Engineer: Which surface does the binder cover? It is an antibody Fv against the UPF0102 protein DCF87_07075 from Verrucomicrobiota.

The target sequence is MNGGKLFLSFLNYCRAFLAELFFGKDLSTNDLRGKFGEKLAKRFLRKKGYSFLEKNWRCQKNRRLEIDLIFKDGEILVFVEVRSRSSKSLVSGYDSINRKKLNILKRAFNSYLRANSRQFPNYRFDIVEIDLPSEKYLKPSIYHHENIAIF

The starting heavy and light chains are VH: QVQLVQSGAEVKKPGASVKVSCKASGYTFTVYNIHWVRQAPGQGLEWMGTINPYDGDANYAQKFQGRVSMTRDTSTSTVYMELSSLRYEDTAVYYCARELDTLLTLLLGDFFGTLAYWGQGTLVTVSS VL: QSVLTQPASVSGSPGQSITISCTGTSSDVRGLNFVSWYQQHPGKAPKLMIYEADDRASGVSSRFSGSKSGNTASLTISGLQAEDEADYYCFSTLSRNNSVFGGGTKLTVL

Backbone model:
């Protein structure tokens, strides 16, 4: 029997792994989910064949302007926002990005483009949403939303 | 702090077996794969296999199939590597090493391991 | 049988940059996206320097960087220092039961 027992063991494994990330540190469950989600998103995009450029970029003059991940898909520069939450959430990470956050992201992306002094003829904004497993959803779900309107 | 502490040096005769232990501490033992790597004197690193301490599932390099056995004891947070039918060329330092992110490997259904934390090594000498 | 080919030795002077290559076959292109690099000083266990081709391990100097193009991964050490003199190994899992180290590269600082 591998179905139900495997999924319960997998869920306990995920809980143990999250506890390990938190062991001996002052990290919240949401911060732990955020850090794990970024690792998973990076590996997911790399497995898709995207070329990694940078993570956790921050504008030097305004540290509130930050970008989770920056990749290239061929010649297209891809700015990536990672959203991770429990599968118990009623709102997807994509649907939860408000106008204020989008404005901050747009400013961050434009700052990056200026700071590198290089012209990127093609660029886009993607969201990688990760719904972590719960009692109701035994497998994590990864949703890649390409080319979100922001520019 | 992650620590992997291995058993002491051993001297064995050809044809014998050796069992090297690797005791883990500072992390949750069952959630990270452990690899075994050896290095003969003056030679490079050679991967031997990996074990998942959660269920004991092990995968061995083809070279060692039939001679190597990897096991674990979750009650003592210890993994073991046993190499049988020893030959002179099995003289080497044997390392255990913990994977960096085993959960990511499992979630994505891949097998790309990274050896983040290493034991101190165990010298096994095979001589008459 | 897949193997990873490294040069046997490389050398450089203090302050220079050097690059160590790790080459697989055309079927290894995907696996080399996840290559890791290890530094080993004599008598010591290996130390993880770079993983997933270009991610620097915690506590590793920014003088170390990794890259990958096609079936060749590279470790670059800038601002070469005496303590960088060591053996360097690439490693990747090329298939489920086929994890391999490169043959190793001895770096000499002249």
């Amino acid at each position: 029997m591998n179905g139900g027992k495997l999924f319960l063991s997998f869920l306990n494994y995920c809980r143990a792994f999250l506890a390990e990330l938190f062991f001996g540190k002052d990290l919240s469950t949401n911060d732990l989910r955020g850090k794990f989600g970024e690792k998973l998103a990076k590996r997911f995009l790399r497995k898709k064949g995207y070329s990694f450029l940078e993570k956790n970029w921050r504008c030097q003059k305004n540290r509130r302007l930050e970008i989770d991940l920056i990749f290239k898909d061929g010649e297209i520069l891809v700015f990536v926002e990672v959203r991770s939450r429990s599968s118990k959430s009623l709102v997807s990470g994509y649907d939860s990005i408000n106008r204020k956050k989008l404005n901050i992201l747009k400013r961050a992306f434009n700052s990056y483009l200026r700071a590198n002094s290089r012209q990127f003829p093609n660029y886009r904004f993607d969201i990688v949403e990760i719904d972590l497993p719960s009692e109701k959803y035994l497998k994590p779900s990864i949703y890649h939303h390409e080319n979100i309107a922001i520019f | 702090q992650v620590q992997l502490v291995q058993s002491g040096a051993e001297v064995k005769k050809p044809g014998a077996s050796v069992k090297v232990s690797c005791k883990a501490s500072g992390y949750t033992f069952t959630v990270y794969n452990i690899h075994w790597v050896r290095q003969a004197p003056g030679q490079g690193l050679e991967w031997m296999g990996t074990i998942n301490p959660y269920d004991g599932d092990a995968n061995y390099a083809q070279k060692f199939q039939g001679r190597v056995s990897m096991t674990r004891d979750t009650s003592t947070s210890t993994v073991y590597m046993e190499l049988s039918s020893l030959r002179y060329e099995d003289t080497a330092v044997y390392y255990c090493a913990r994977e960096l992110d085993t959960l990511l490997t499992l979630l994505l259904g891949d097998f790309f391991g990274t050896l983040a934390y290493w034991g101190q090594g165990t010298l096994v000498t095979v001589s008459s | 049988q897949s193997v990873l080919t490294q040069p046997a030795s490389v050398s450089g002077s203090p302050g220079q940059s050097i690059t160590i290559s790790c080459t697989g076959t055309s079927s290894d292109v995907r696996g080399l996206n996840f290559v890791s690099w290890y530094q080993q000083h004599p008598g010591k266990a290996p130390k993880l320097m770079i993983y997933e081709a270009d991610d620097r391990a915690s506590g590793v100097s920014s003088r170390f960087s990794g890259s990958k193009s096609g079936n060749t991964a590279s470790l670059t050490i800038s601002g070469l220092q005496a303590e960088d003199e060591a053996d360097y190994y690439c490693f990747s899992t090329l298939s489920r039961n086929n994890s391999v180290f490169g043959g190793g590269t001895k770096l000499t600082v002249l």

Analyst: It covers a largely helical surface, where Tyr13, Phe17, Phe36, Leu40 and Phe44 lie beside the basic Lys39, Lys42, Arg43, Arg46 and Lys47. Leucines in heavy CDR-H3 meet the hydrophobic part, and acidic residues from both chains meet the basic part. Numbering runs sequentially along each chain. Every structure and effect on binding here is a computed prediction, not a measurement.

Engineer: What happens with heavy L107N and D110Y, both in CDR-H3?

Analyst: The variant ranks worse than the start. Heavy Leu107 packs against target Phe10, Phe36, Leu40 and Pro140, and heavy Asp110 forms a salt bridge with Arg43. Neither replacement can be placed reliably. Losing hydrophobic bulk or negative charge could be responsible.

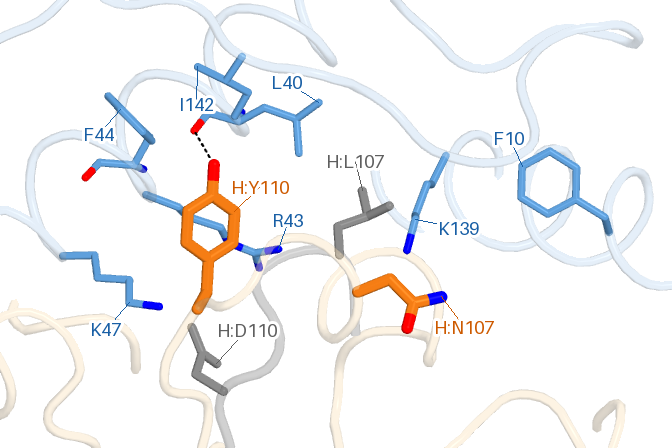
Heavy L107N and D110Y near target Phe10, Leu40 and Arg43, with old side chains gray, new ones orange and target residues blue. Only one of the repeated predictions is pictured each time, with dashes for its possible hydrogen bonds; only those that persist from model to model count as bonds in the text.

Engineer: And heavy L106Y with light D55M?

Analyst: This pair is predicted to impair binding. Originally, heavy Leu106 rests on target Tyr13, and light Asp55 in CDR-L2 pairs with Lys42. Tyrosine is bulkier and methionine uncharged, but their positions are too uncertain to blame either.

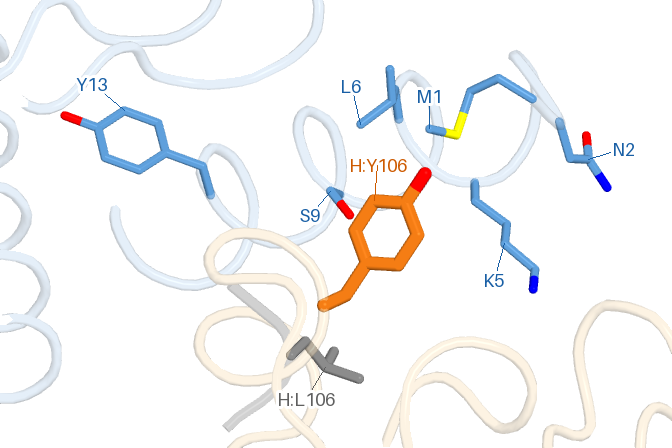
Heavy L106Y with target Leu6, Ser9 and Tyr13.

Engineer: What about heavy T105K, in CDR-H3?

Analyst: It ranks better and becomes the current lead. Heavy Thr105 hydrogen-bonds to target Arg43, whereas lysine only grazes it. Trading that bond for a positive charge near arginine is no obvious gain, so the contacts leave this unexplained.

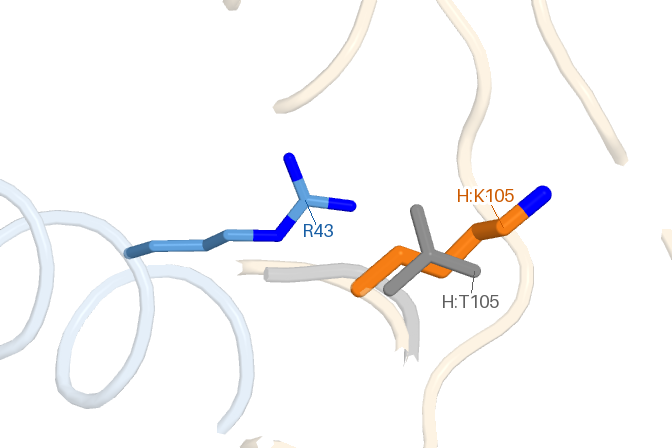
Heavy T105K beside target Arg43.

Engineer: Suppose heavy K105T reverses that, together with heavy A116K.

Analyst: A weaker binder is expected, so the current lead stands. Threonine regains its bond to target Arg43, while heavy Asp110 stops packing on Lys47. Heavy position 116, late in CDR-H3, has no consistent target contact with either side chain.

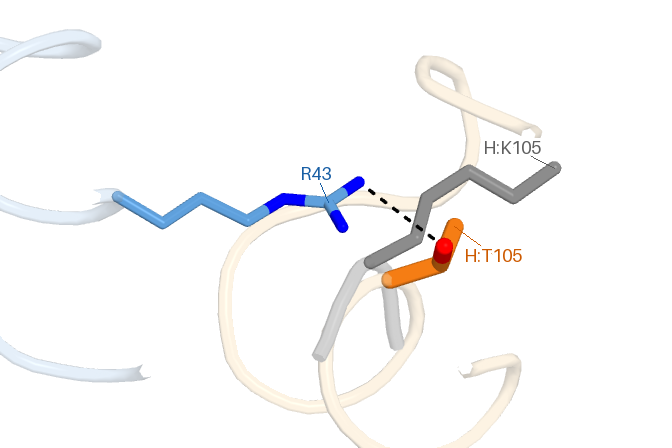
Heavy K105T beside target Arg43.

Engineer: How does light D55N fare?

Analyst: It ranks about level and is not kept. In the current lead, light Asp55 forms salt bridges with target Lys42 and Arg46. The neutral asparagine hardly reaches either, which suggests this charge is dispensable.

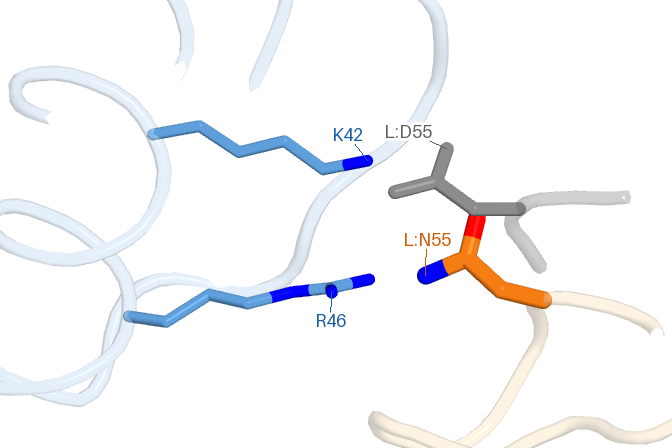
Light D55N with target Lys42 and Arg46.

Engineer: What of heavy D110P and F112L with light F34Y?

Analyst: That variant ranks far worse. In the current lead, heavy Asp110 pairs with target Arg43, the backbone of heavy Phe112 bonds to the same arginine, and light Phe34 in CDR-L1 lies against Arg43, Arg46 and Lys47. No dependable pose emerges for the replacements. Proline removes a charge and may distort the loop, but the changes cannot be separated.

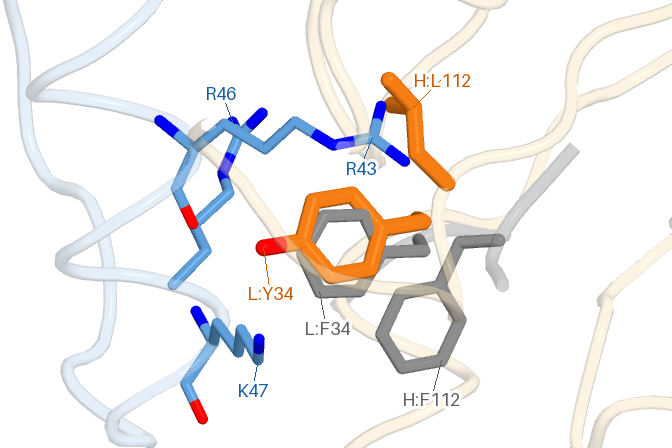
Light F34Y and heavy F112L, laid onto the earlier design's pose, with target Arg43, Arg46 and Lys47.

Engineer: And heavy D101R and D110Y with light F34V?

Analyst: Binding is predicted to be greatly impaired, and the new side chains have no trustworthy placement. Heavy Asp101 in CDR-H3 only brushes target Arg43 in the current lead, but the other two sit firmly against it. Removing acids, adding arginine and shrinking an aromatic residue plausibly make a poor match for this basic patch.

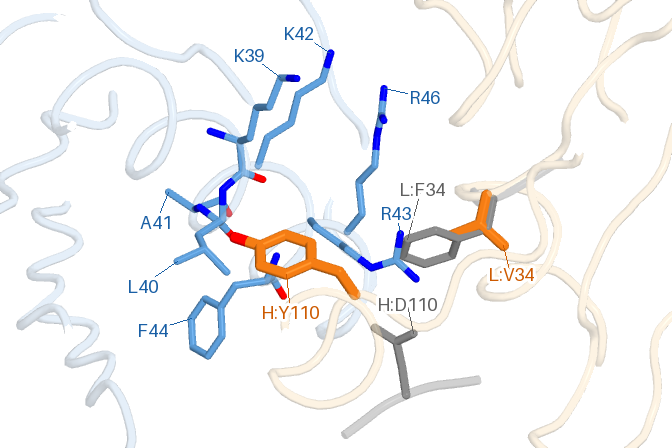
Heavy D110Y and light F34V, laid onto the earlier design's pose, near target Lys39, Arg43 and Arg46.

Engineer: What does heavy L108F do in CDR-H3?

Analyst: It is expected to give a weaker binder. Heavy Leu108 packs on target Leu40, Arg43 and Phe44, with a backbone bond to Lys47. Phenylalanine keeps these and also packs on Lys47 and Ile142. However, heavy Leu107 loses Phe36 and heavy Phe112 loses its bond to Arg43, so the ring may gain contacts at its neighbours' expense.

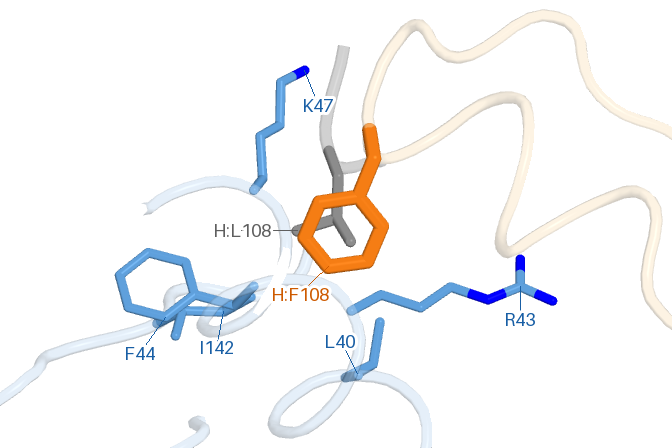
Heavy L108F among target Leu40, Arg43, Phe44, Lys47 and Ile142.

Engineer: How about heavy N52F with light G31R?

Analyst: Together they are predicted to improve binding, and both enter the current lead. In CDR-H2, heavy Asn52 scarcely meets target Tyr13, while phenylalanine packs against it. Light position 31 in CDR-L1 makes no steady contact before or after, though light framework Lys68 gains a hydrogen bond to Ser51. Aromatic packing is a plausible benefit, but neither change is tested alone.

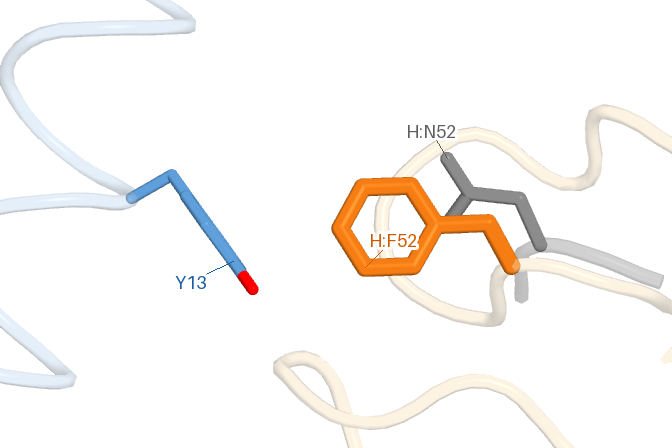
Heavy N52F beside target Tyr13.

Engineer: What if heavy K105T is now made by itself?

Analyst: The variant ranks far worse, and lysine stays. Threonine recovers the hydrogen bond to target Arg43, while light Lys68 loses Ser51. The local contacts do not account for so large a drop.

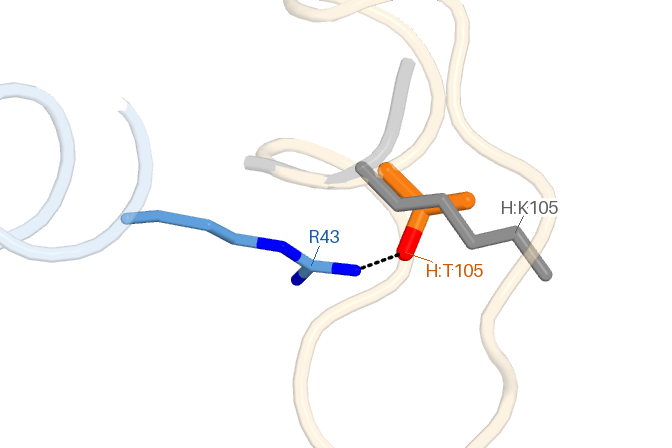
Heavy K105T next to target Arg43.

Engineer: And heavy T30M with heavy L103W?

Analyst: They are predicted to impair binding. Heavy position 30 in CDR-H1 only skims target Tyr13 either way. Heavy Leu103 in CDR-H3 packs on Tyr13, Phe17 and Phe36, with a backbone bond to Tyr13. Tryptophan keeps the phenylalanines and adds Phe10 but gives up Tyr13, as does heavy Phe52. The large ring may rearrange this patch, though methionine could contribute.

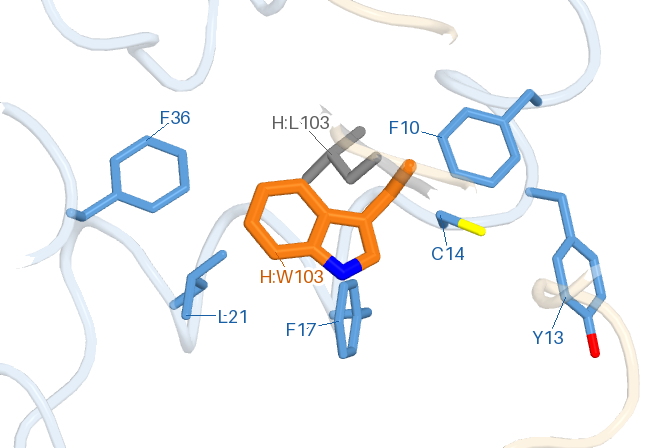
Heavy L103W with target Phe10, Tyr13, Phe17 and Phe36.

Engineer: How do heavy K105T and A116K fare on the current lead?

Analyst: A much weaker binder is expected. The bond from heavy Thr105 to target Arg43 returns, and heavy Lys116 stays clear of steady contact. Hydrogen bonds vanish from heavy Phe112 to Arg43, light Asn33 to the Tyr50 backbone, and light Lys68 to Ser51. K105T alone also falls sharply, so A116K need not be the cause.

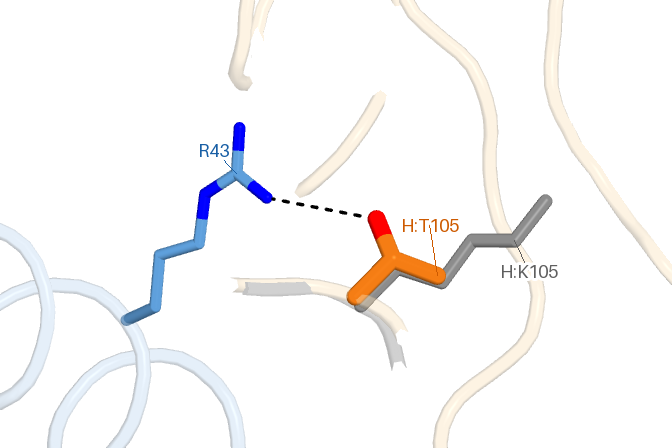
Heavy K105T with target Arg43.

Engineer: What about heavy K105T and G109N with light D54N?

Analyst: This variant ranks better and takes over as the current lead, with all three changes. Heavy Thr105 bonds to target Arg43 again. Heavy Gly109 in CDR-H3 just brushes Lys47, and asparagine there has no stable contact. In CDR-L2, light Asp54 has a salt bridge with Arg46, while asparagine hydrogen-bonds to both Arg46 and the backbone of target Phe52.

An amide can donate a bond to a backbone carbonyl, which a carboxylate cannot, and that may help. Since K105T alone ranks far worse, its companions apparently offset or alter its effect.

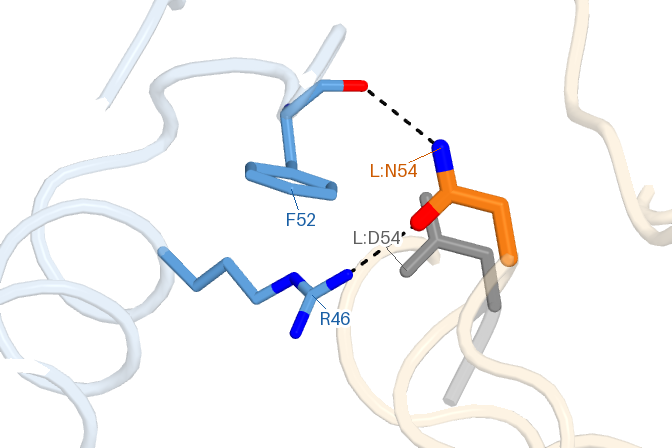
Light D54N with target Arg46 and Phe52.

Engineer: What does heavy D101Q do?

Analyst: Predicted binding is essentially unchanged, so the current lead stays. Heavy Asp101 now has a salt bridge with target Lys39, whereas glutamine makes only glancing contact with Lys39 and Arg43. That charge pair seems to contribute little.

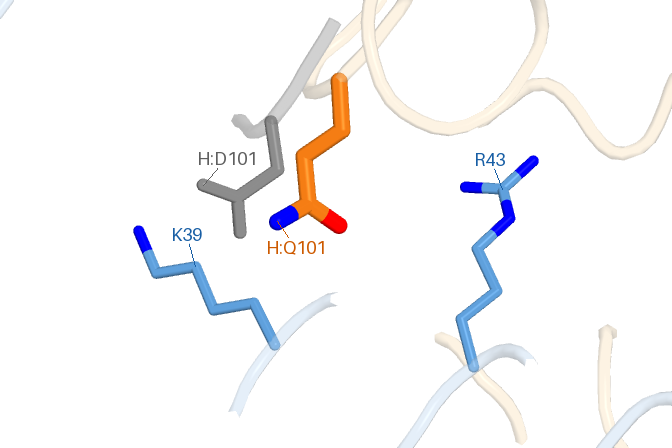
Heavy D101Q near target Lys39 and Arg43.

Engineer: And heavy L108F in this background?

Analyst: It ranks about the same and is not adopted. The ring again reaches target Ile142, but the backbone bond to Lys47 goes, heavy Leu104 loses Phe36, and heavy Leu107 loses Leu40. As before, extra bulk seems to redistribute contacts without a net gain.

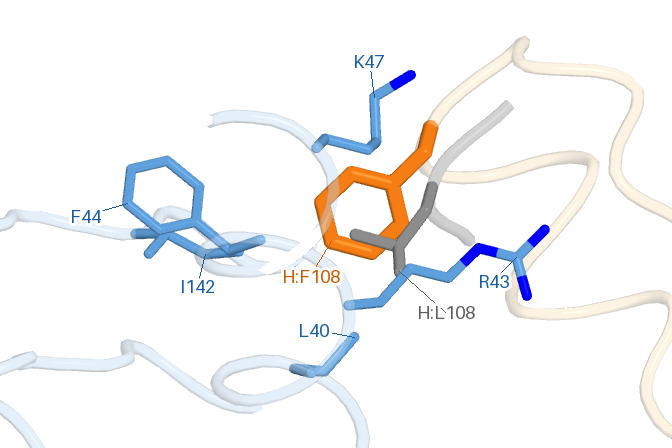
Heavy L108F with target Leu40, Phe44, Lys47 and Ile142.

Engineer: What about light N54T?

Analyst: The variant is expected to bind about as well, and asparagine is retained. Threonine keeps the hydrogen bond to target Arg46 but drops the one to the Phe52 backbone. That bond alone is therefore unlikely to explain the earlier gain.

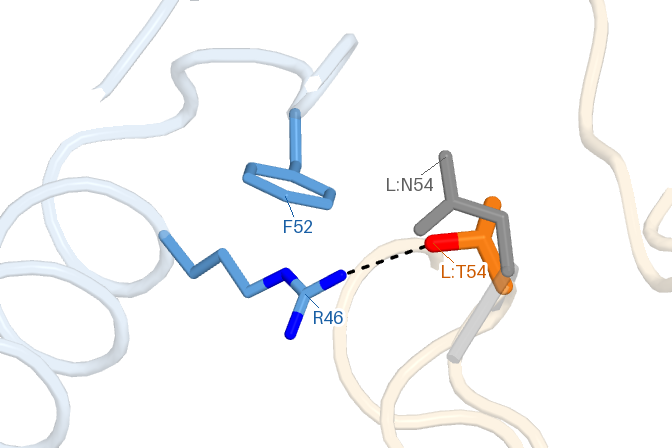
Light N54T with target Arg46 and Phe52.

Engineer: Which design comes out best overall?

Analyst: The current lead, carrying heavy N52F and G109N and light G31R and D54N, with heavy Thr105 as at the start. It ranks far better than the starting design, and its predicted interface is moderately confident.

Its sequences are VH: QVQLVQSGAEVKKPGASVKVSCKASGYTFTVYNIHWVRQAPGQGLEWMGTIFPYDGDANYAQKFQGRVSMTRDTSTSTVYMELSSLRYEDTAVYYCARELDTLLTLLLNDFFGTLAYWGQGTLVTVSS VL: QSVLTQPASVSGSPGQSITISCTGTSSDVRRLNFVSWYQQHPGKAPKLMIYEANDRASGVSSRFSGSKSGNTASLTISGLQAEDEADYYCFSTLSRNNSVFGGGTKLTVL

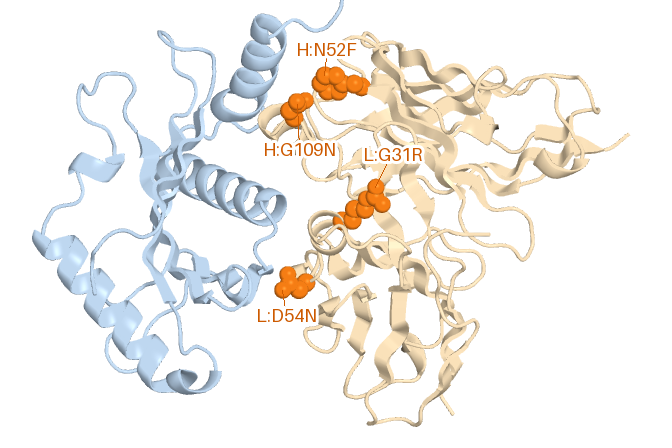
The whole final complex, with the target pale blue, the binder pale orange and side chains that differ from the start as orange spheres.

Engineer: So what does this target want from a binder?

Analyst: The predictions favor leucines at heavy 103, 104, 106, 107 and 108, covering target Tyr13, Phe17, Phe36, Leu40 and Phe44. Larger aromatics at 103, 106 or 108 bring no gain in the variants tried. Around target Arg43, Arg46 and Lys47, they favor keeping acidic heavy Asp110 and aromatic light Phe34, although these are only changed in combinations. Light Glu52, never varied, also pairs with Arg46.

Not every salt bridge needs preserving: neutral amides are tolerated at heavy 101 and light 55, and asparagine or threonine suits light 54. Heavy Phe52, light Arg31 and heavy Asn109 belong to favored combinations, without individual credit. At heavy 105, lysine is preferred unless heavy Asn109 and light Asn54 accompany threonine. Above all, the predictions argue against replacing several residues around target Arg43 at once when that removes heavy Asp110 and light Phe34.